# Nanobody substitutions against a ribonuclease P protein

A proline sits beside a leucine in a surface loop of the ribonuclease P protein component from Poribacteria bacterium, offering a small nonpolar foothold among polar and charged neighbors. This protein, or possibly one domain of it, is the target, and the binder is a 114-residue nanobody.

Target sequence: MKYEKIRRGWQFEKVYKEGSKYSDDLFVLYALPNNTKEVRIGLTVTKKIGKSVQRNRIKRLIREAIRLTDGILPGNDIVVVARKSSAKLKCYQVKNSLNQLLRRAKLIET

Starting nanobody: QVQLVESGGGLVQVGGSLRLSCVVSGSVSNIYAIGWYRQAPGKRREMVADIRKSGRIFYAGSVKGRFTISRDNAKKTSYLQMNNVKPEDTGVYYCRLLASDVYWGQGTQVTVSS

Co-folded model of the target and the binder:
């Protein structure tokens, strides 16, 4: 699906502070209604997760999993925080984890 | 031009019932969801219930089994039936329409007293 990026530090902080939180062993997902018709997505992969190449691979896997996810409810800011390295996982494993979190957040219907 | 007007709020005793209404005026296309949110003093706005365009309904765990959301498309109205109300249900209730844009109502106060 098509989405906008969360770019500014204050946008991330608002979602962390005000959003609903859902987690599993791979990710934490924060969700906050926004006042637009857009889905905005931010990713947080800190240096403790791994080296730059590993962190960039994790971000790419998350972005691809989100791209393959249909029907994310518009009007929401979503921040995905990696809790541990998923760099060696396949896209479908990342997608399954993120989709379960999105469903718990009531952002997809399946 | 699109407006949402909530009504039906007020004072209700613990264990009582209240029905909220949200009337949508103006032309709206591409509706994804219509629902109810609430905000208690000093707390965050939270989802209470919504109806997706598929017809699927979601409830917050704290209200499931007690509240019922419905809609009347001919009247462009959403209803929230609140039964067996509790003190923690006190707050301002907002109607939200997710469509070609995002619209919020002005809110209606619900106060649960013993």
């Amino acid at each position: 699906m098509k989405y906008e990026k969360i770019r500014r530090g204050w946008q991330f902080e608002k979602v962390y502070k005000e959003g609903s939180k859902y987690s599993d062993d791979l990710f934490v997902l924060y969700a906050l209604p926004n006042n637009t018709k857009e889905v905005r997505i931010g990713l947080t992969v800190t240096k403790k997760i791994g080296k730059s190449v590993q962190r960039n691979r994790i971000k790419r896997l998350i972005r691809e999993a989100i791209r393959l996810t249909d029907g994310i409810l518009p009007g929401n800011d979503i921040v995905v925080v990696a809790r541990k390295s998923s760099a060696k996982l396949k896209c479908y494993q990342v997608k399954n984890s993120l989709n379960q979190l999105l469903r718990r957040a009531k952002l997809i219907e399946t | 031009q699109v407006q949402l007007v909530e009504s039906g709020g007020g004072l209700v005793q613990v264990g009582g019932s209240l029905r909220l209404s949200c009337v949508v005026s103006g032309s709206v296309s591409n509706i994804y969801a219509i629902g109810w949110y609430r905000q208690a003093p000093g707390k965050r706005r939270e989802m209470v219930a919504d109806i997706r365009k598929s017809g699927r309904i979601f409830y917050a765990g704290s209200v499931k089994g007690r509240f019922t959301i419905s809609r009347d498309n001919a009247k462009k109205t959403s209803y929230l039936q609140m039964n067996n109300v509790k003190p923690e249900d006190t707050g301002v209730y907002y109607c939200r329409l997710l469509a070609s844009d995002v619209y919020w109502g002005q809110g209606t106060q619900v106060t649960v007293s013993s």

All structures here are computed, and every statement about binding is a prediction from the modeled interface, not a measurement. Numbering runs sequentially along each chain and follows no antibody scheme.

The proline is target P74, and its neighbor is L73. The site also takes in the target's P33 on a strand, the loop from N34 to K37, the loop residues K106 and E109, and a helix carrying E18. Every substitution is made in the nanobody, on the running best, which at first is the starting design.

## Candidate 1: V102T

V102, in CDR3, rests against target N35 and T36. What follows when one of its methyl groups becomes a hydroxyl?

Prediction: The candidate is predicted to bind better and becomes the running best. T102 still lies against N35 and now hydrogen-bonds to the backbone of T36. Threonine keeps valine's branched shape while adding a polar group, which probably suits this polar loop.

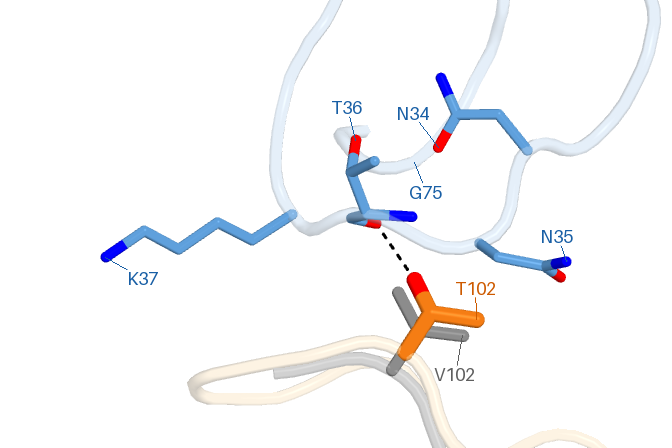
V102T is shown near target N35 and T36, with the old side chain in gray, the new one in orange and target residues in blue. Here and below, any dashes link polar atoms that lie close in one sampled model; the description keeps to bonds found in a majority of the models.

## Candidate 2: R52L and R56G

In CDR2, R52 lies against target L73 and E109 and hydrogen-bonds to the backbone of K106, while R56 only grazes E109 in the running best. How does the nanobody fare with leucine and glycine in place of these arginines?

Prediction: Predicted affinity is much lower, and the model finds no reliable binding arrangement. Leucine cannot make R52's side-chain hydrogen bond, and positive charge is lost near the acidic E109. Either could matter, but the two substitutions cannot be judged separately here.

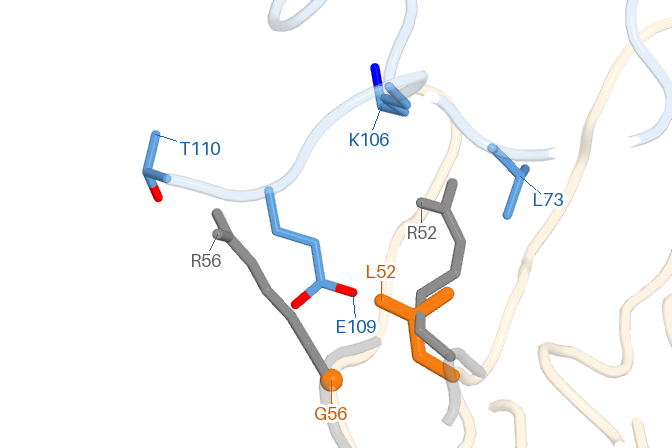
R52L and R56G are overlaid on the earlier design's pose near target L73, K106 and E109.

## Candidate 3: A33M and R96L

A33, in CDR1, brushes target L73. R96, in CDR3, now sits at the fringe of target P33, G75 and N76, though it hydrogen-bonds to the G75 backbone in the starting design. What do methionine and leucine do here?

Prediction: The pair is expected to hurt, and the nanobody's placement becomes uncertain. Methionine may crowd L73, or leucine may leave the nearby target backbone without a polar partner.

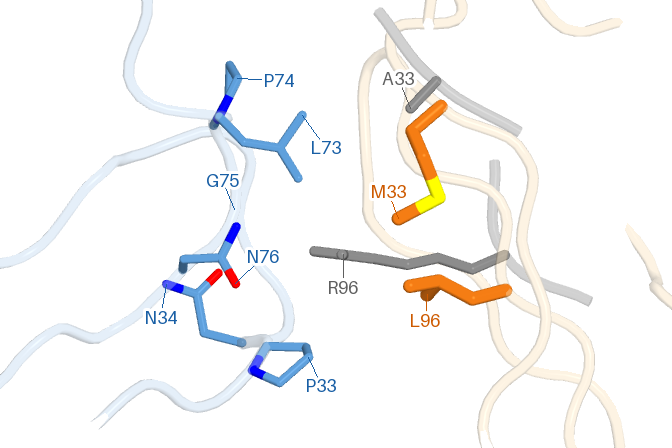
A33M and R96L appear with target P33, L73, G75 and N76.

## Candidate 4: R56Y

R56 makes only glancing contact with target E109. What is the effect of an aromatic tyrosine at this CDR2 position?

Prediction: By the model, the candidate is less likely to bind, and it has no dependable pose. So light a contact explains little, although a broad ring may fit poorly beside the glutamate.

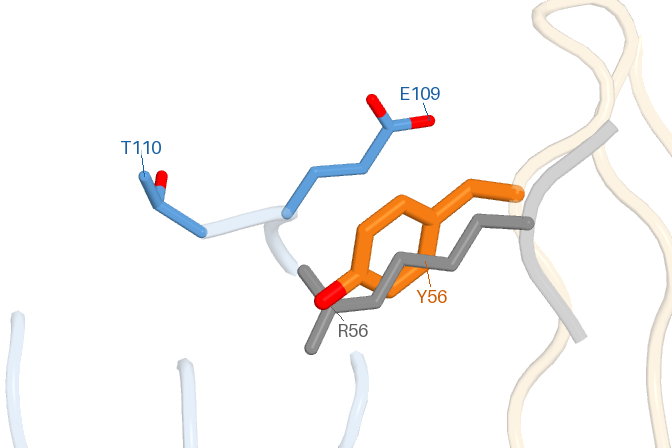
R56Y is drawn beside target E109 and T110.

## Candidate 5: F58Q

F58, in CDR2, lays its ring against target K106 and E109. Both are charged, so how does a polar glutamine compare?

Prediction: F58Q is predicted to weaken binding, and the model cannot place the nanobody with confidence. Lysine and glutamate carry nonpolar carbons beneath their charged tips, and a flat ring probably covers these better than a flexible amide does.

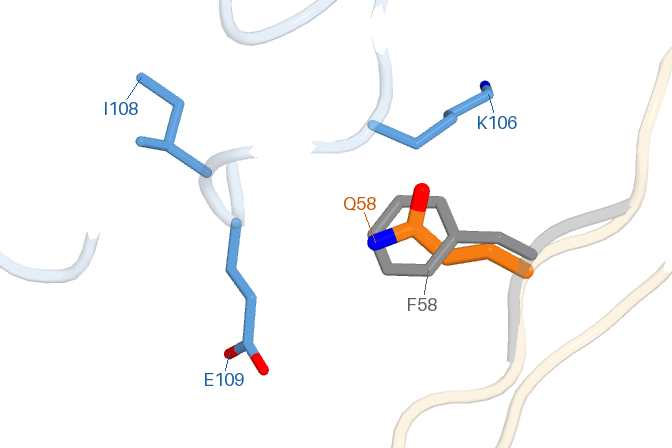
F58Q is shown with target K106, I108 and E109.

## Candidate 6: Y32R

Y32, in CDR1, sits against target P74. What happens when arginine takes its place?

Prediction: The nanobody is predicted to bind worse, with no settled pose. Aromatic faces pair well with proline rings, and a flexible, charged side chain is likely a poorer cover for P74.

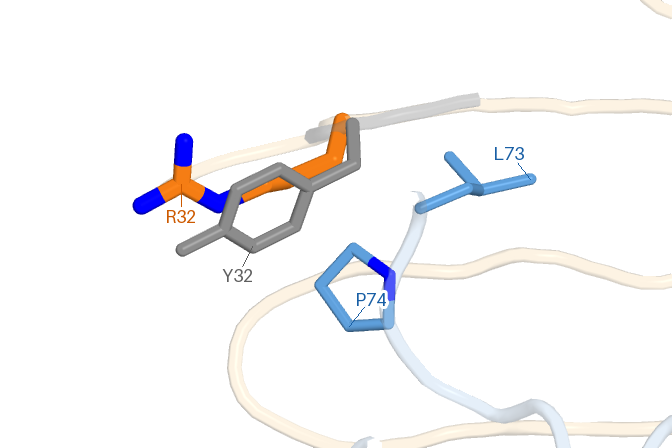
Y32R appears next to target L73 and P74.

## Candidate 7: F58L

The F58 ring contacts target K106 and E109. How does leucine, also hydrophobic but smaller and branched, perform there?

Prediction: Predicted affinity is far lower, and no trustworthy pose emerges. Taken with F58Q, this suggests that the position depends on the ring's size and flatness, and that hydrophobicity alone is not enough.

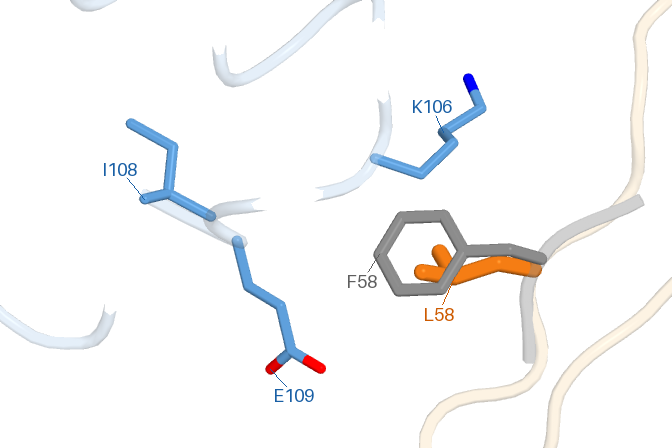
F58L is drawn with target K106, I108 and E109.

## Candidate 8: Y32P

Y32 presents its ring to target P74. What comes of putting proline's own small ring at this position?

Prediction: Y32P is expected to hurt badly, leaving the binding arrangement unresolved. Like arginine, proline lacks an aromatic face. It also has little reach and restricts the backbone, so it may reshape CDR1.

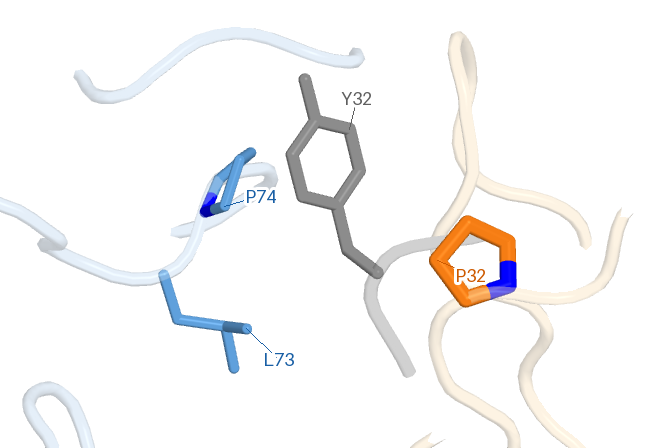
Y32P is overlaid on the earlier design's pose beside target L73 and P74.

## Candidate 9: F58R and L98V

F58 rests on target K106 and E109, while L98, in CDR3, rests on target L73 and P74. What is the outcome with arginine at 58 and the shorter valine at 98?

Prediction: This candidate is much less likely to bind, by the model, which gives it no reliable placement. Arginine could pair with E109, but it removes the ring and brings positive charge near K106. This result alone cannot divide the effect between the substitutions.

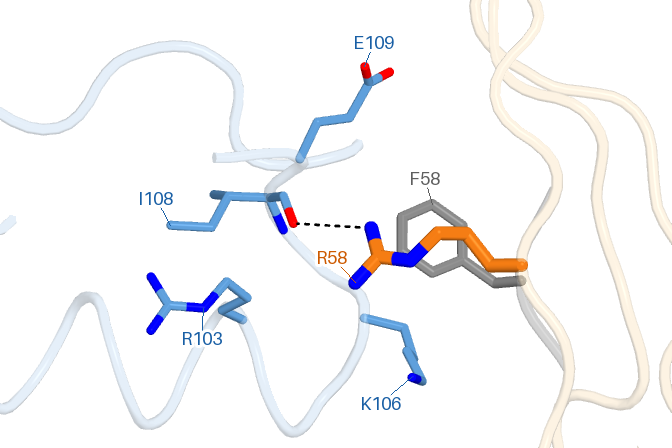
F58R is shown among target R103, K106, I108 and E109.

## Candidate 10: R96G

R96 lightly touches target P33, G75 and N76. What happens when glycine removes the side chain altogether?

Prediction: R96G is predicted to weaken binding sharply, and the pose is uncertain. The light contacts do not account for so large a change. Arginine may fill space within reach of the target backbone, and glycine may also loosen the base of CDR3.

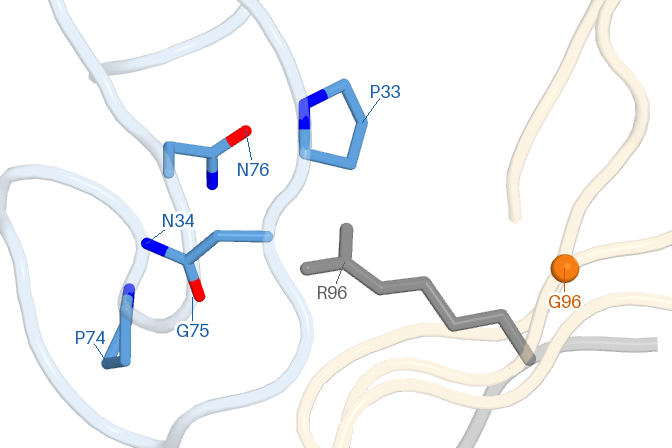
R96G appears with target P33, G75 and N76.

## Candidate 11: R96I

R96 skirts the same target residues, P33, G75 and N76. How does isoleucine, with its nonpolar bulk, compare?

Prediction: The candidate is predicted to bind far worse and lacks a dependable pose. Since bulk does not make up for the arginine, its length and hydrogen-bonding tip are probably what count.

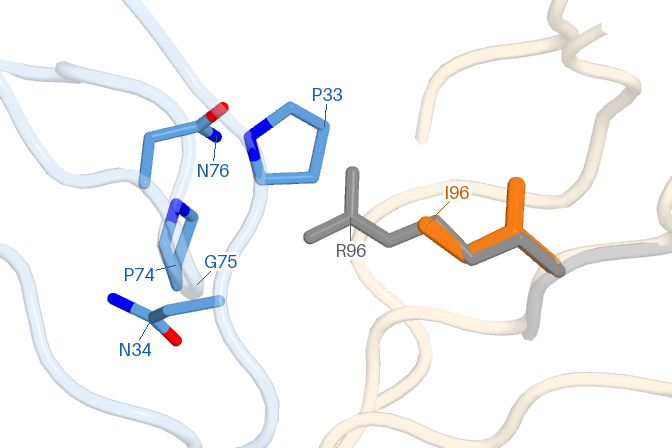
R96I is drawn near target P33, G75 and N76.

## Candidate 12: R56W

R56 sits at the edge of target E109. What does tryptophan, a large ring system with a hydrogen-bond donor, do here?

Prediction: Predicted affinity is lower, and the model does not settle on a placement. The result echoes R56Y and suggests that bulky aromatics do not suit this spot.

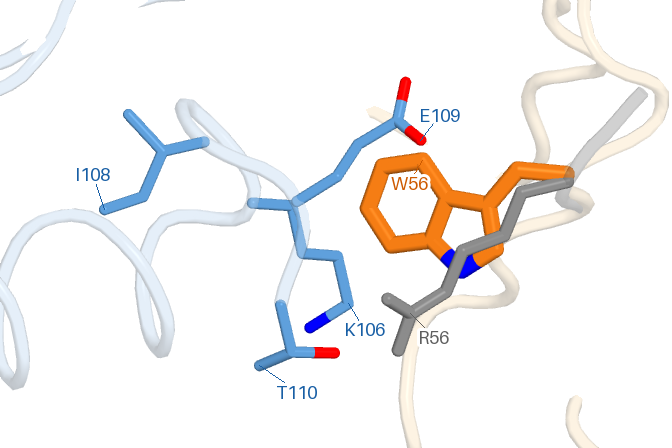
R56W is overlaid on the earlier design's pose near target E109 and T110.

## Candidate 13: L98V

L98 lies against target L73 and P74. What is the effect of shortening it to valine, this time with F58 in place?

Prediction: L98V is predicted to strengthen binding greatly, and it joins V102T in the running best. V98 keeps the P74 contact and gives up L73. Elsewhere, nanobody R96 now rests on target P33 and hydrogen-bonds to the N34 backbone. The smaller side chain may let CDR3 settle closer to the target. In hindsight, F58R is the likely cause of candidate 9's decline.

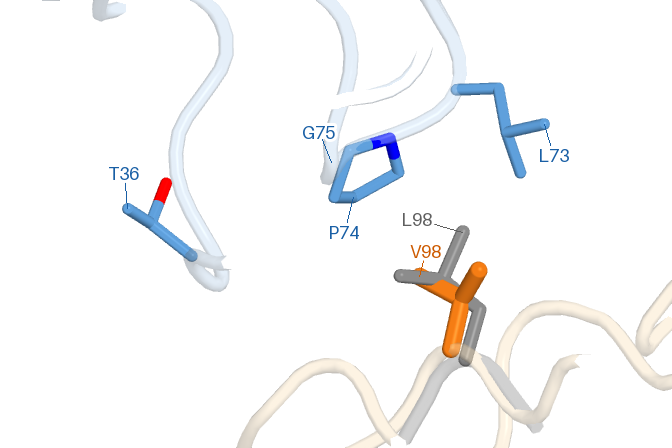
L98V is shown with target L73, P74 and G75.

## Candidate 14: F58Y

F58 still covers target K106 and E109. What follows when its ring gains a hydroxyl?

Prediction: F58Y is expected to hurt. Y58 touches the same target residues, but nanobody R96 loses its hydrogen bond to the N34 backbone. The hydroxyl may shift the nanobody slightly, though the local contacts show no clear cause.

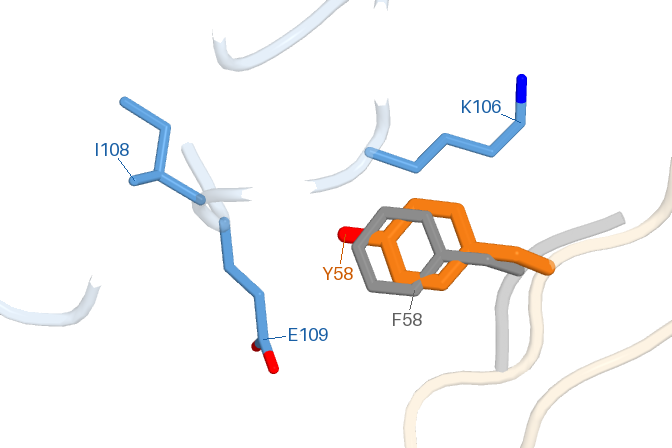
F58Y appears beside target K106, I108 and E109.

## Candidate 15: A33V and R56N

A33 grazes target L73. In the current running best, R56 lies against target E109 and hydrogen-bonds to its backbone. How does the nanobody fare with valine at 33 and asparagine at 56?

Prediction: It is predicted to bind much better, and both substitutions enter the running best. V33 nestles against L73, and N56 hydrogen-bonds to E109. Nanobody V98 gains contact with target K37 and T102 with target T36, while framework W104 loses its contact with target P33. Valine may fill a gap and asparagine may offer a compact polar partner, but neither is tested alone, so the credit belongs to the pair.

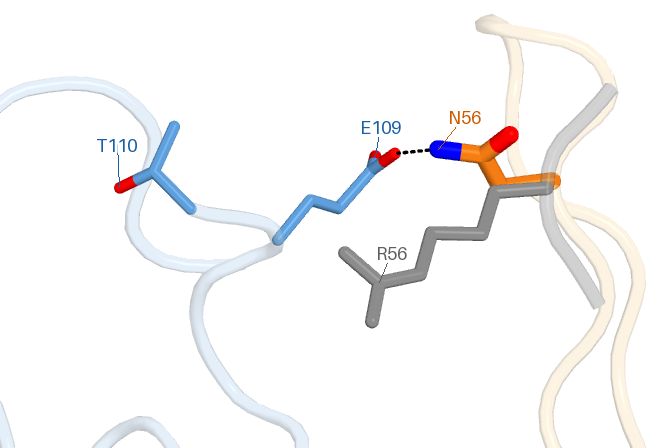
R56N is drawn with target E109 and T110.

## Candidate 16: R52L and Y59F

R52 spans target L73 and E109 and hydrogen-bonds to the K106 backbone. Y59, also in CDR2, has only a slight brush with K106. What happens when both lose their polar ends?

Prediction: The model makes this candidate far less likely to bind and cannot position it reliably. R52L is shared with candidate 2 and removes more contact than Y59F does, so it is the likelier cause, although it is never tested alone.

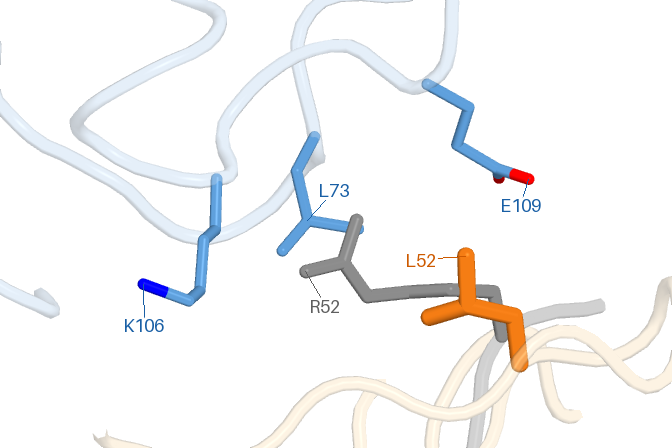
R52L is overlaid on the earlier design's pose with target L73, K106 and E109.

## Candidate 17: V33I

V33 sits against target L73. What does isoleucine's extra carbon do?

Prediction: Predicted affinity is much lower. I33 still touches L73, so the contacts do not explain the drop. The space may be too tight for anything longer than valine, which would also fit the result for the pair containing A33M.

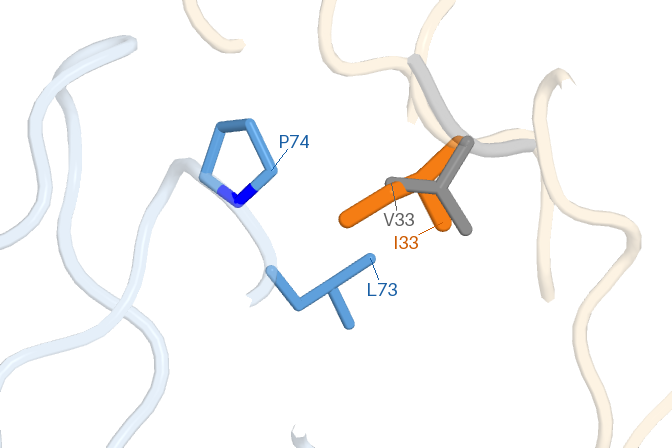
V33I is shown beside target L73 and P74.

## Candidate 18: V98H

V98 contacts target K37 and P74. How does histidine's polar ring compare?

Prediction: V98H is predicted to weaken binding severely, and no convincing pose is found. Both leucine and histidine are larger than valine and fare worse, which points to limited room. Histidine's polarity may also suit P74 poorly.

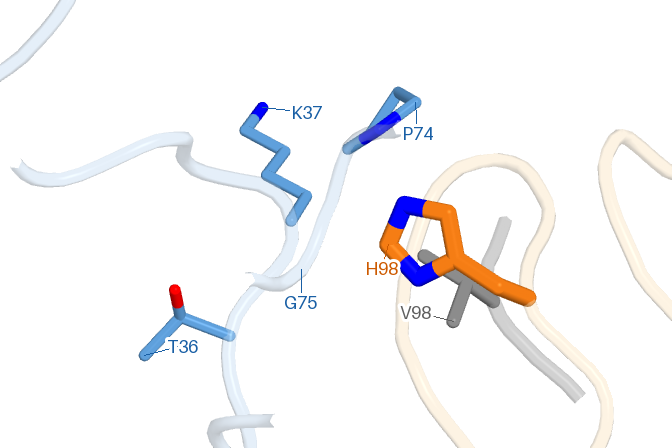
V98H appears among target T36, K37, P74 and G75.

## Candidate 19: S100T

S100, in CDR3, just reaches target K37. What does threonine's added methyl group change?

Prediction: Predicted binding is about the same, and the running best keeps its serine. T100 also only skims K37, so the methyl probably finds little to engage.

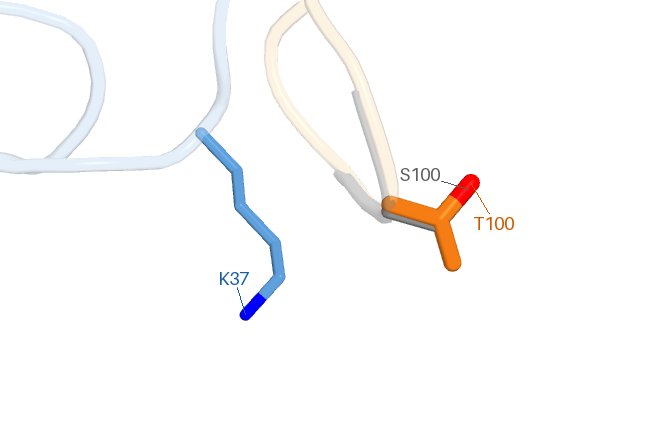
S100T is drawn next to target K37.

## The final design

The best design overall is candidate 15, which carries A33V, R56N, L98V and V102T. It is predicted to bind far better than the starting nanobody, and its interface is modeled with confidence.

Final nanobody: QVQLVESGGGLVQVGGSLRLSCVVSGSVSNIYVIGWYRQAPGKRREMVADIRKSGNIFYAGSVKGRFTISRDNAKKTSYLQMNNVKPEDTGVYYCRLVASDTYWGQGTQVTVSS

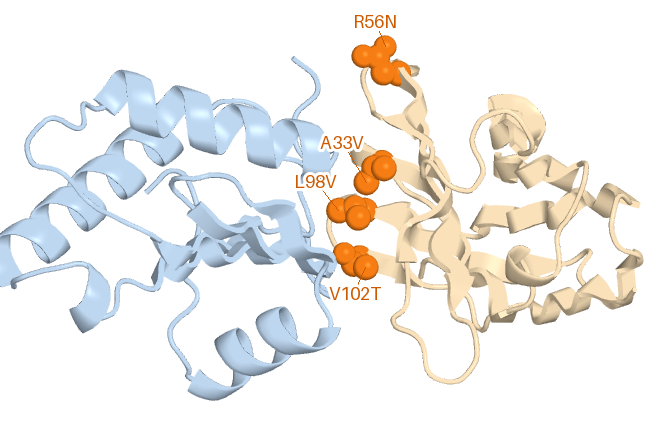
The whole final complex shows the target in pale blue and the nanobody in pale orange, with side chains that differ from the start as orange spheres.

## What this target wants from a binder

At the target's L73 and P74, the predictions favor an aromatic ring and compact nonpolar side chains: nanobody Y32 and V98 on the proline, and V33 on the leucine. Along the target's N34 to T36 and at G75, they favor hydrogen bonds to the backbone, supplied by the long R96 and the short T102.

Around the target's K106 and E109, they favor phenylalanine at nanobody position 58, with hydrogen bonds from R52, S54 and N56. The evidence for V33, R52 and N56 comes from paired substitutions. S54 is untested, as are the framework contacts of Y37 with target P33, R44 with target K17 and E18, and W104 with target N35.

The predictions argue against side chains larger than valine at 33 or 98, bulky aromatics at 56, and giving up the ring at 32 or the arginines at 52 and 96. At 58, every replacement tried is disfavored, even tyrosine.